Interviewer: What is the target, and where does the binder sit?

Designer: The target is mycothiol acetyltransferase. The site is a largely hydrophobic patch of strands and helices, bordered by loops and charged side chains. All structures and binding outcomes here are computed, not measured.

Interviewer: The target sequence is: MSSLRLATTDDLDRLLPLVAGFHAEAGIEQNDETRRGALTPLLEGSPHGAIWMIGPRVAPVGYVAVSFGWSIEFGGIDCFLDEIYVRNRVRGRGMGSEALAALSRALSDQGVKAMNLEVDSDNERVRALYERMGFQSRNRYHLMTHLF

The starting minibinder, 94 residues long, is: FNLTILIILLIGMEFFLDRYKNNEEYKEAYKKIKKRYDDFKALSKKIKNDPELQRKEWNSYTKDYIEFLDILAKGGDKEAVKFEELIKRMEKYL

Predicted starting complex, target first:
Amino acid sequence: MSSLRLATTDDLDRLLPLVAGFHAEAGIEQNDETRRGALTPLLEGSPHGAIWMIGPRVAPVGYVAVSFGWSIEFGGIDCFLDEIYVRNRVRGRGMGSEALAALSRALSDQGVKAMNLEVDSDNERVRALYERMGFQSRNRYHLMTHLF
Amino acid sequence: FNLTILIILLIGMEFFLDRYKNNEEYKEAYKKIKKRYDDFKALSKKIKNDPELQRKEWNSYTKDYIEFLDILAKGGDKEAVKFEELIKRMEKYL
């Protein structure tokens, strides 16, 4: 089932519709030019992040995108689950959660200290899913963003 | 020696390699490269504070991994060709 593959520049044309689908569902306003500009450096191998494709190359069903950082609190490299998406038509088969579990195990095995994510506070179902996978809410903290 | 790039590539290599773990056609090639991958991963952790040795051992390991990808490419696996290209591209960030 889970067929994770590190995405390359040759995946861009099939990745773009998946990312646009996620943004549409998440209410994120974005155009394909900006999406392509953000994706291309990661597909080319930038150390800032990486993307794994879910499913076969010619018919991918989703993707997982992470960015990497450094956590003094956790003592090393950490990562942030930036985006995870599975096509609506194949949801309910556990493909997204299985991919994330596999990626989490691989990141842990390589010494990454933590994975962080954001989940909509009103989405109790998805929060419960992440909790079953080992994520813990850090309720003392709020995410704040300063756009530049 | 960029540890983040190493992590990304090793995970990609593991996931790519796992696709062949039950493949009878490439069984012996898989066994060989799987051992090399496991050995390099363990060694890389022990020598993470010695970038010159990490580079030397990475170069030796990736030569073997690329040979595996070449075998797969001869068998028609176009993804092996593209992954080889990605590995080479990412080495400039190491």

How do they meet?

Designer: Binder helix 1 lays I8, I11 and F15 across the patch, with helices 2 and 4 at its edges. Each step modifies the best design so far, the template.

Interviewer: Take L86Q/R89E in helix 4. Binder L86 touches target L6 and T8, and R89 touches target E44. Does the binder become less sticky?

Designer: No, it is predicted to be stickier, and becomes the template. Q86 keeps those contacts and hydrogen-bonds to the backbone of target A7, while E89 has no steady partner. That bond may help, but neither change is tested alone.

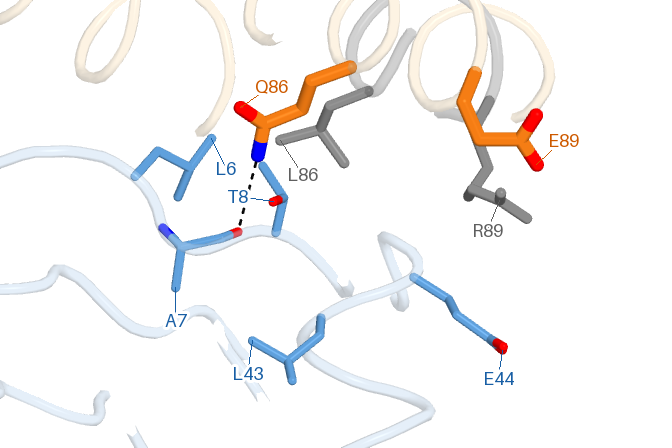
L86Q/R89E near target L6, A7, T8 and E44, with old side chains gray, new ones orange and target residues blue. These views use one predicted model apiece and draw its polar contacts as dashes; only those that persist from model to model count as bonds in the text.

Interviewer: In helix 1, I7W replaces an isoleucine lying against target Q110 and V112. Weaker binding, or stronger?

Designer: Far weaker, by prediction, so I7 stays. No reliable bound arrangement emerges; tryptophan may be too bulky here.

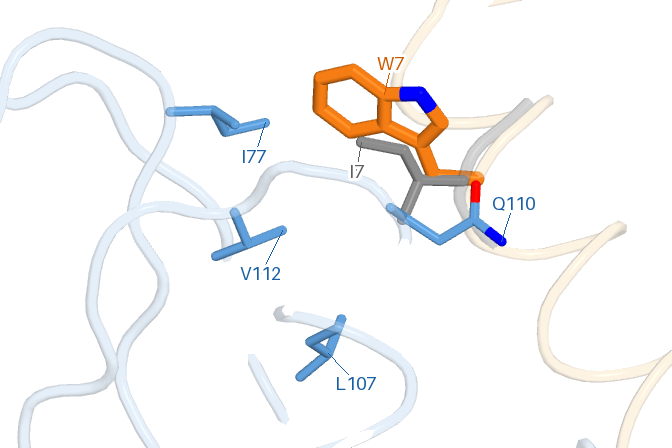
I7W beside target I77, L107, Q110 and V112.

Interviewer: Binder I8 contacts target L6, A50 and F68, while M90 meets target L6 and G45. Would I8L/M90S bind better or worse?

Designer: Much worse in the model, with no convincing placement, so both are dropped. Leucine's different branching or serine's smaller size could each spoil the packing.

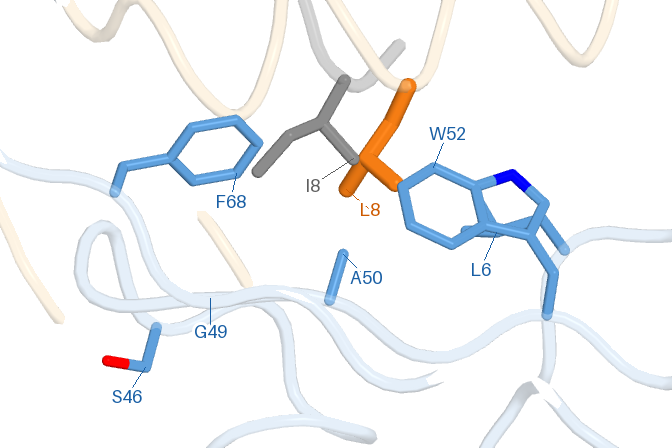
I8L among target L6, A50, W52 and F68.

Interviewer: R19D replaces a helix 1 arginine close to the target's similarly positive R5. Is the binder less sticky?

Designer: No, it is computed to be stickier, and R19D is kept. D19 forms a salt bridge with target R57, which also engages binder F16 and Y20 while losing its bridge to E79 and contact with K82. Replacing repulsion with attraction probably helps.

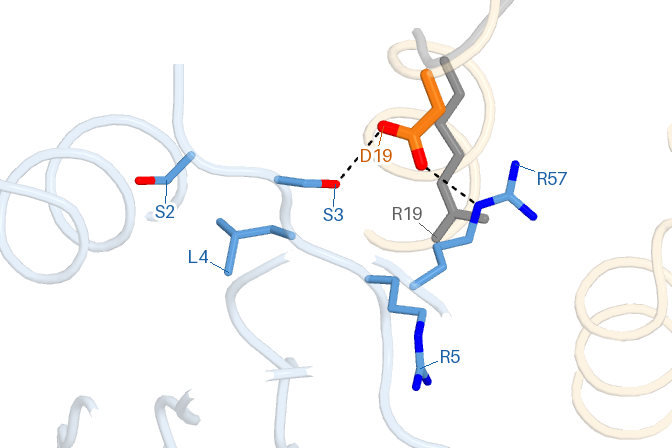
R19D near target R5 and R57.

Interviewer: Binder F16 now rests on target R57, and Q86 touches target T8 and bonds to the L43 backbone. Is F16H/Q86R weaker or stronger?

Designer: Probably neither; predicted binding is roughly equal, and the template stands. H16 only grazes R57, while R86 bonds to the target backbone at A7, L42 and L43. A loss and a gain may cancel.

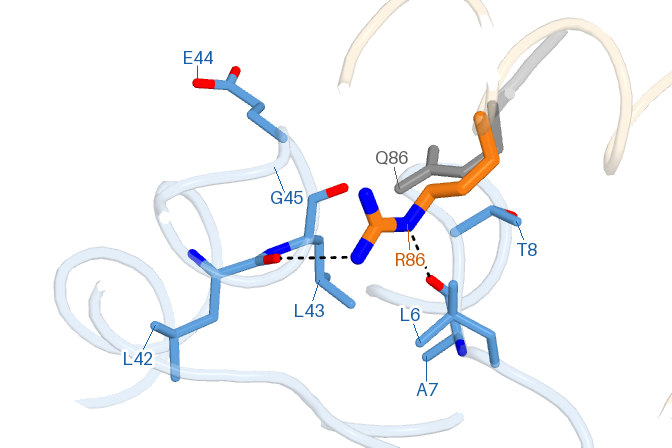
Q86R beside target A7, T8, L42 and L43.

Interviewer: I7E/I8F replaces the isoleucine on target Q110 and V112 and the one on L6, A50 and F68. Better or worse?

Designer: Far worse, the prediction says, and neither is kept. With no trustworthy complex, I can only suspect a buried charge, an oversized ring, or both.

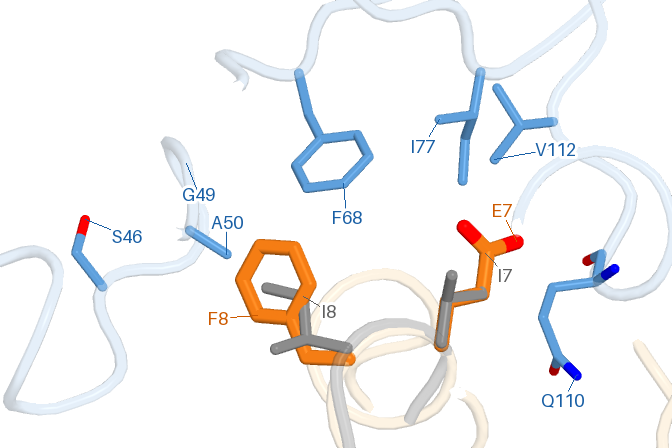
I7E/I8F near target A50, F68, Q110 and V112.

Interviewer: With I7H alone, at that same Q110 and V112 contact, is the binder less sticky?

Designer: Yes, it is modelled as less sticky, so I7 remains. Histidine keeps target Q110 but loses V112. Taken with the other replacements, this suggests the spot suits a compact hydrophobic side chain.

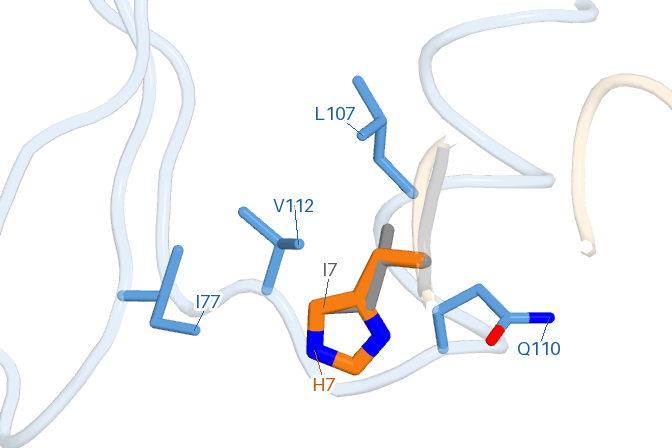
I7H beside target Q110 and V112.

Interviewer: In helix 1, L3 leans on target I77 and E14 brushes target A106. Would L3F/E14Y be weaker or stronger?

Designer: Roughly equal in the model, so neither carries forward. F3 hardly reaches I77, and Y14 finds no lasting partner, so the rings apparently add little useful packing.

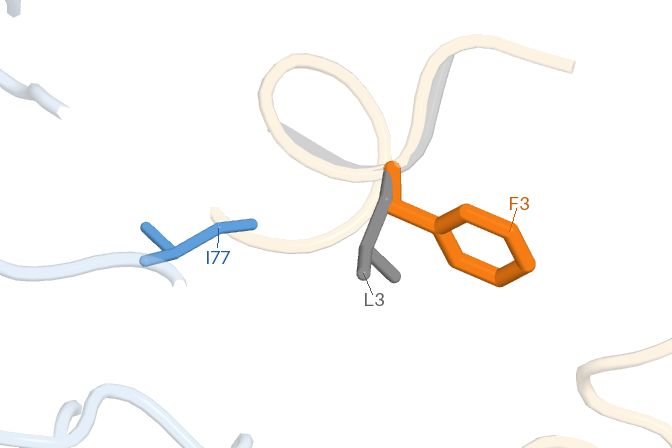
L3F beside target I77.

Interviewer: F16D swaps the ring against target R57 for an acid. Better or worse?

Designer: Predicted binding is far worse, and F16 stays. D16 does form a salt bridge with R57, but binder Y20 loses its hydrogen bond and packing there. A ring at 16 may support that arrangement in a way that charge cannot.

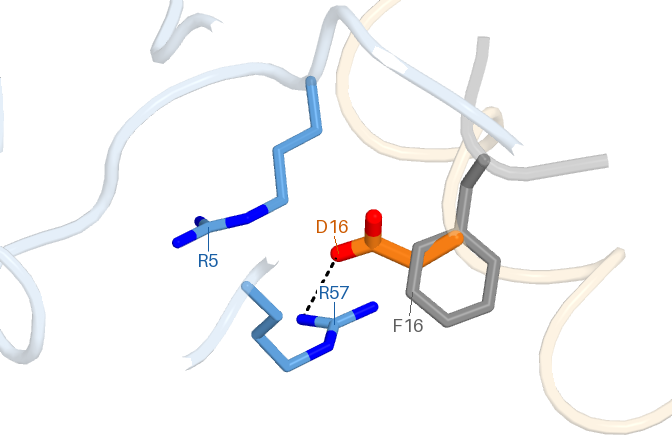
F16D near target R5 and R57.

Interviewer: L3Q/I5T alters the helix 1 residues touching target I77 and P47, respectively. Does stickiness fall?

Designer: No, it is expected to rise, and this becomes the template. Both new residues only skim those partners, while binder K41 gains a salt bridge to target D109, and Y93 gains contact with target S46 and P47. The binder may settle differently; the local contacts don't explain the gain.

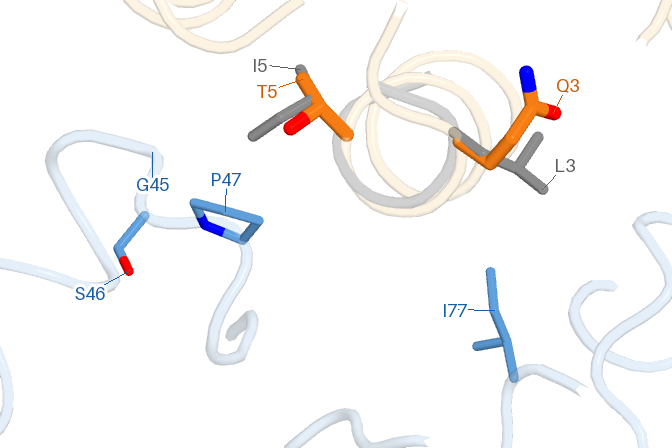
L3Q/I5T near target P47 and I77.

Interviewer: In helix 4, M90 touches target G45, and Y93 covers G45, S46 and P47. Is M90Y/Y93N weaker or stronger?

Designer: Neither, as computed, so the template holds. Y90 reaches target L6, L43, E44 and G45 and bonds to nearby backbone, while N93 has just a hydrogen bond to the G45 backbone. Packing gained at one position may offset packing lost at the other.

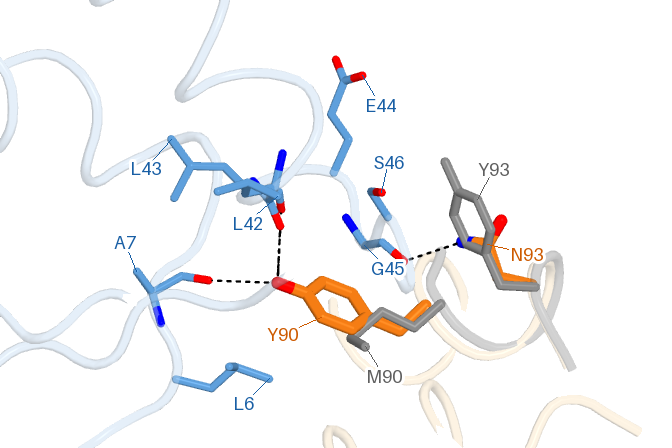
M90Y/Y93N beside target L6, L43, E44 and G45.

Interviewer: Binder Y20 rests against and hydrogen-bonds to target R57; F83, in helix 4, grazes target L6. Would Y20I/F83L bind better or worse?

Designer: About the same by prediction, and it is not adopted. I20 scarcely meets R57, L83 has no stable contact, and binder F16 lets go of R57. The contacts don't explain why this costs so little.

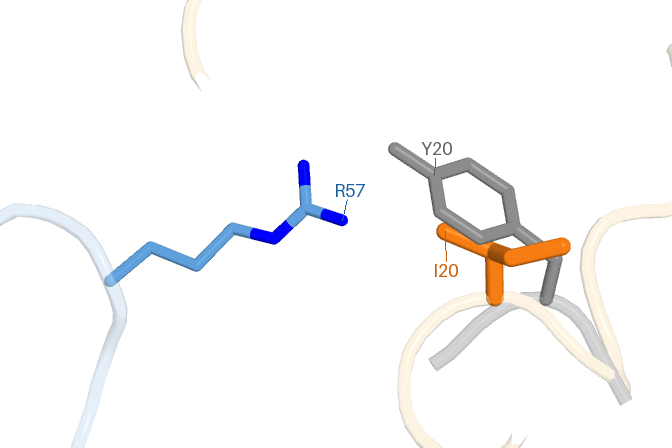
Y20I beside target R57.

Interviewer: E84K reverses a helix 4 charge with no steady target contact. Is the binder less sticky?

Designer: No, equally sticky in the model, so E84 stays. Lysine finds no partner either, probably being too far from the target.

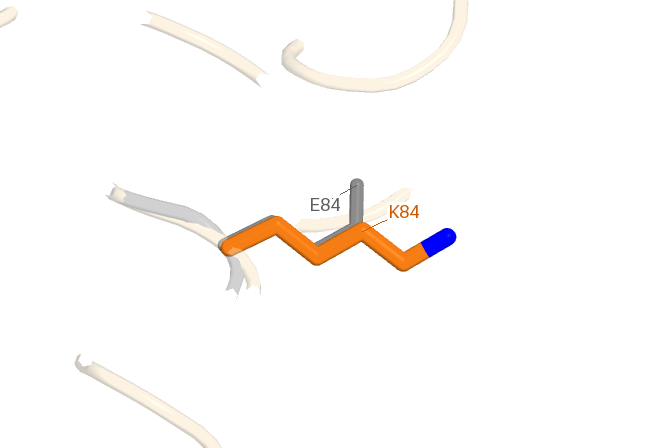
E84K, with no target residue close enough to draw.

Interviewer: Y93F removes the hydroxyl from the ring on target G45, S46 and P47. Weaker or stronger?

Designer: Predicted to be roughly equal, leaving Y93 in place. Phenylalanine makes the same contacts, suggesting the hydroxyl is dispensable.

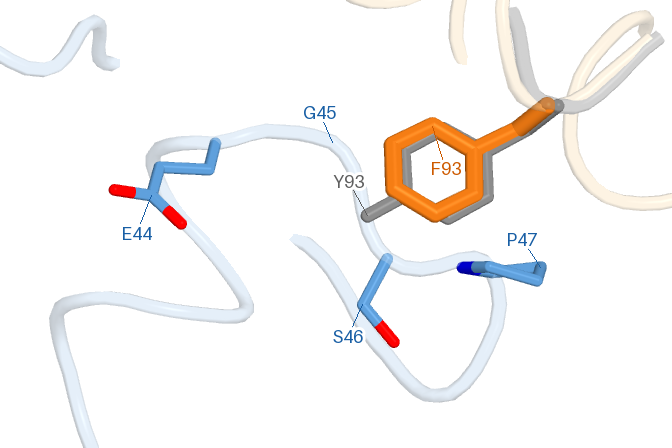
Y93F beside target G45, S46 and P47.

Interviewer: Binder D19 pairs with target R57, and K45, in helix 2, bonds to the backbone of target D109. Is D19L/K45G better or worse?

Designer: Worse, as modelled, so both are discarded. L19 touches R57 without a salt bridge, G45 has no steady contact, and binder F16 and Y20 lose some hold on R57. Either lost polar link could matter, and glycine may also loosen the helix.

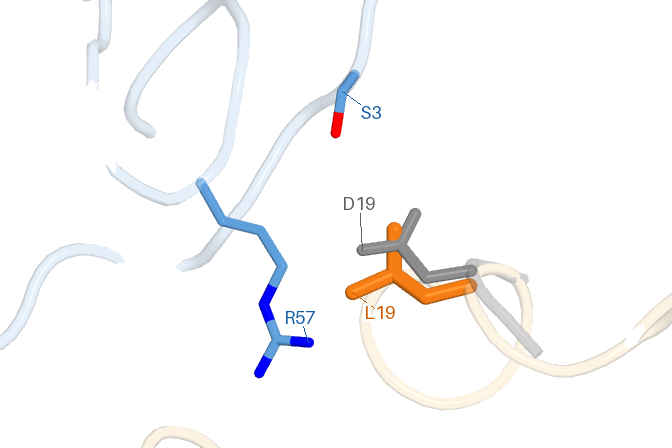
D19L near target S3 and R57.

Interviewer: M90H replaces the methionine against target G45. Does the binder become less sticky?

Designer: No, it is predicted to be stickier, and the change is kept. H90 touches target L6 as well as G45. Binder Q86 gains contact with target A7 and a bond to the T9 backbone, and E89 also meets T9. Histidine may seat helix 4 more snugly.

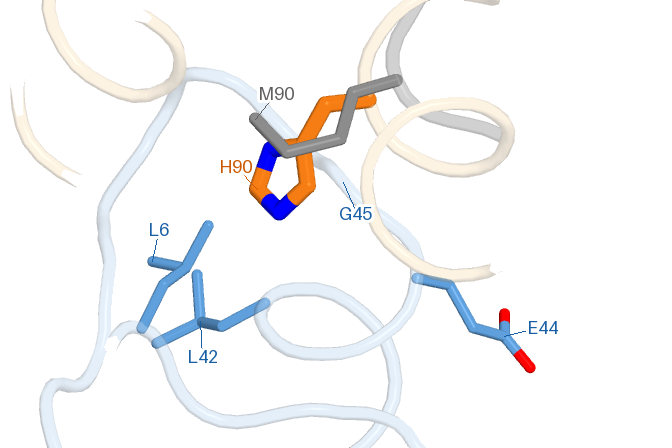
M90H near target L6, L42, E44 and G45.

Interviewer: Which design comes out best?

Designer: The one carrying L3Q/I5T/R19D/L86Q/R89E/M90H. It is predicted to bind far better than the start, with a confidently modelled interface.

Its sequence is: FNQTTLIILLIGMEFFLDDYKNNEEYKEAYKKIKKRYDDFKALSKKIKNDPELQRKEWNSYTKDYIEFLDILAKGGDKEAVKFEEQIKEHEKYL

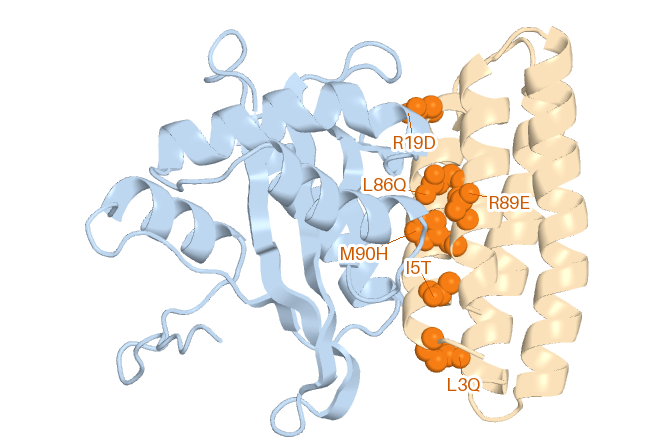
The whole final complex, target pale blue and binder pale orange, with side chains that differ from the start as orange spheres.

Interviewer: What does this target want from a binder?

Designer: The predictions favor a hydrophobic face on helix 1, with isoleucines at 7 and 8. Binder I11 and F15 cover target W52 and A106, though neither is varied. Around target R57, they favor an acid at binder position 19 and a ring at 16. In helix 4, they favor histidine at 90, probably with a hydrogen-bond donor at 86 and either tyrosine or phenylalanine at 93. Binder K41 and K45 complement target D109, and positions 3 and 5 can be polar.

They argue against large or polar replacements at 7, aspartate at 16 and arginine at 19. Reshaping position 8 also looks risky, though it only changes alongside another residue.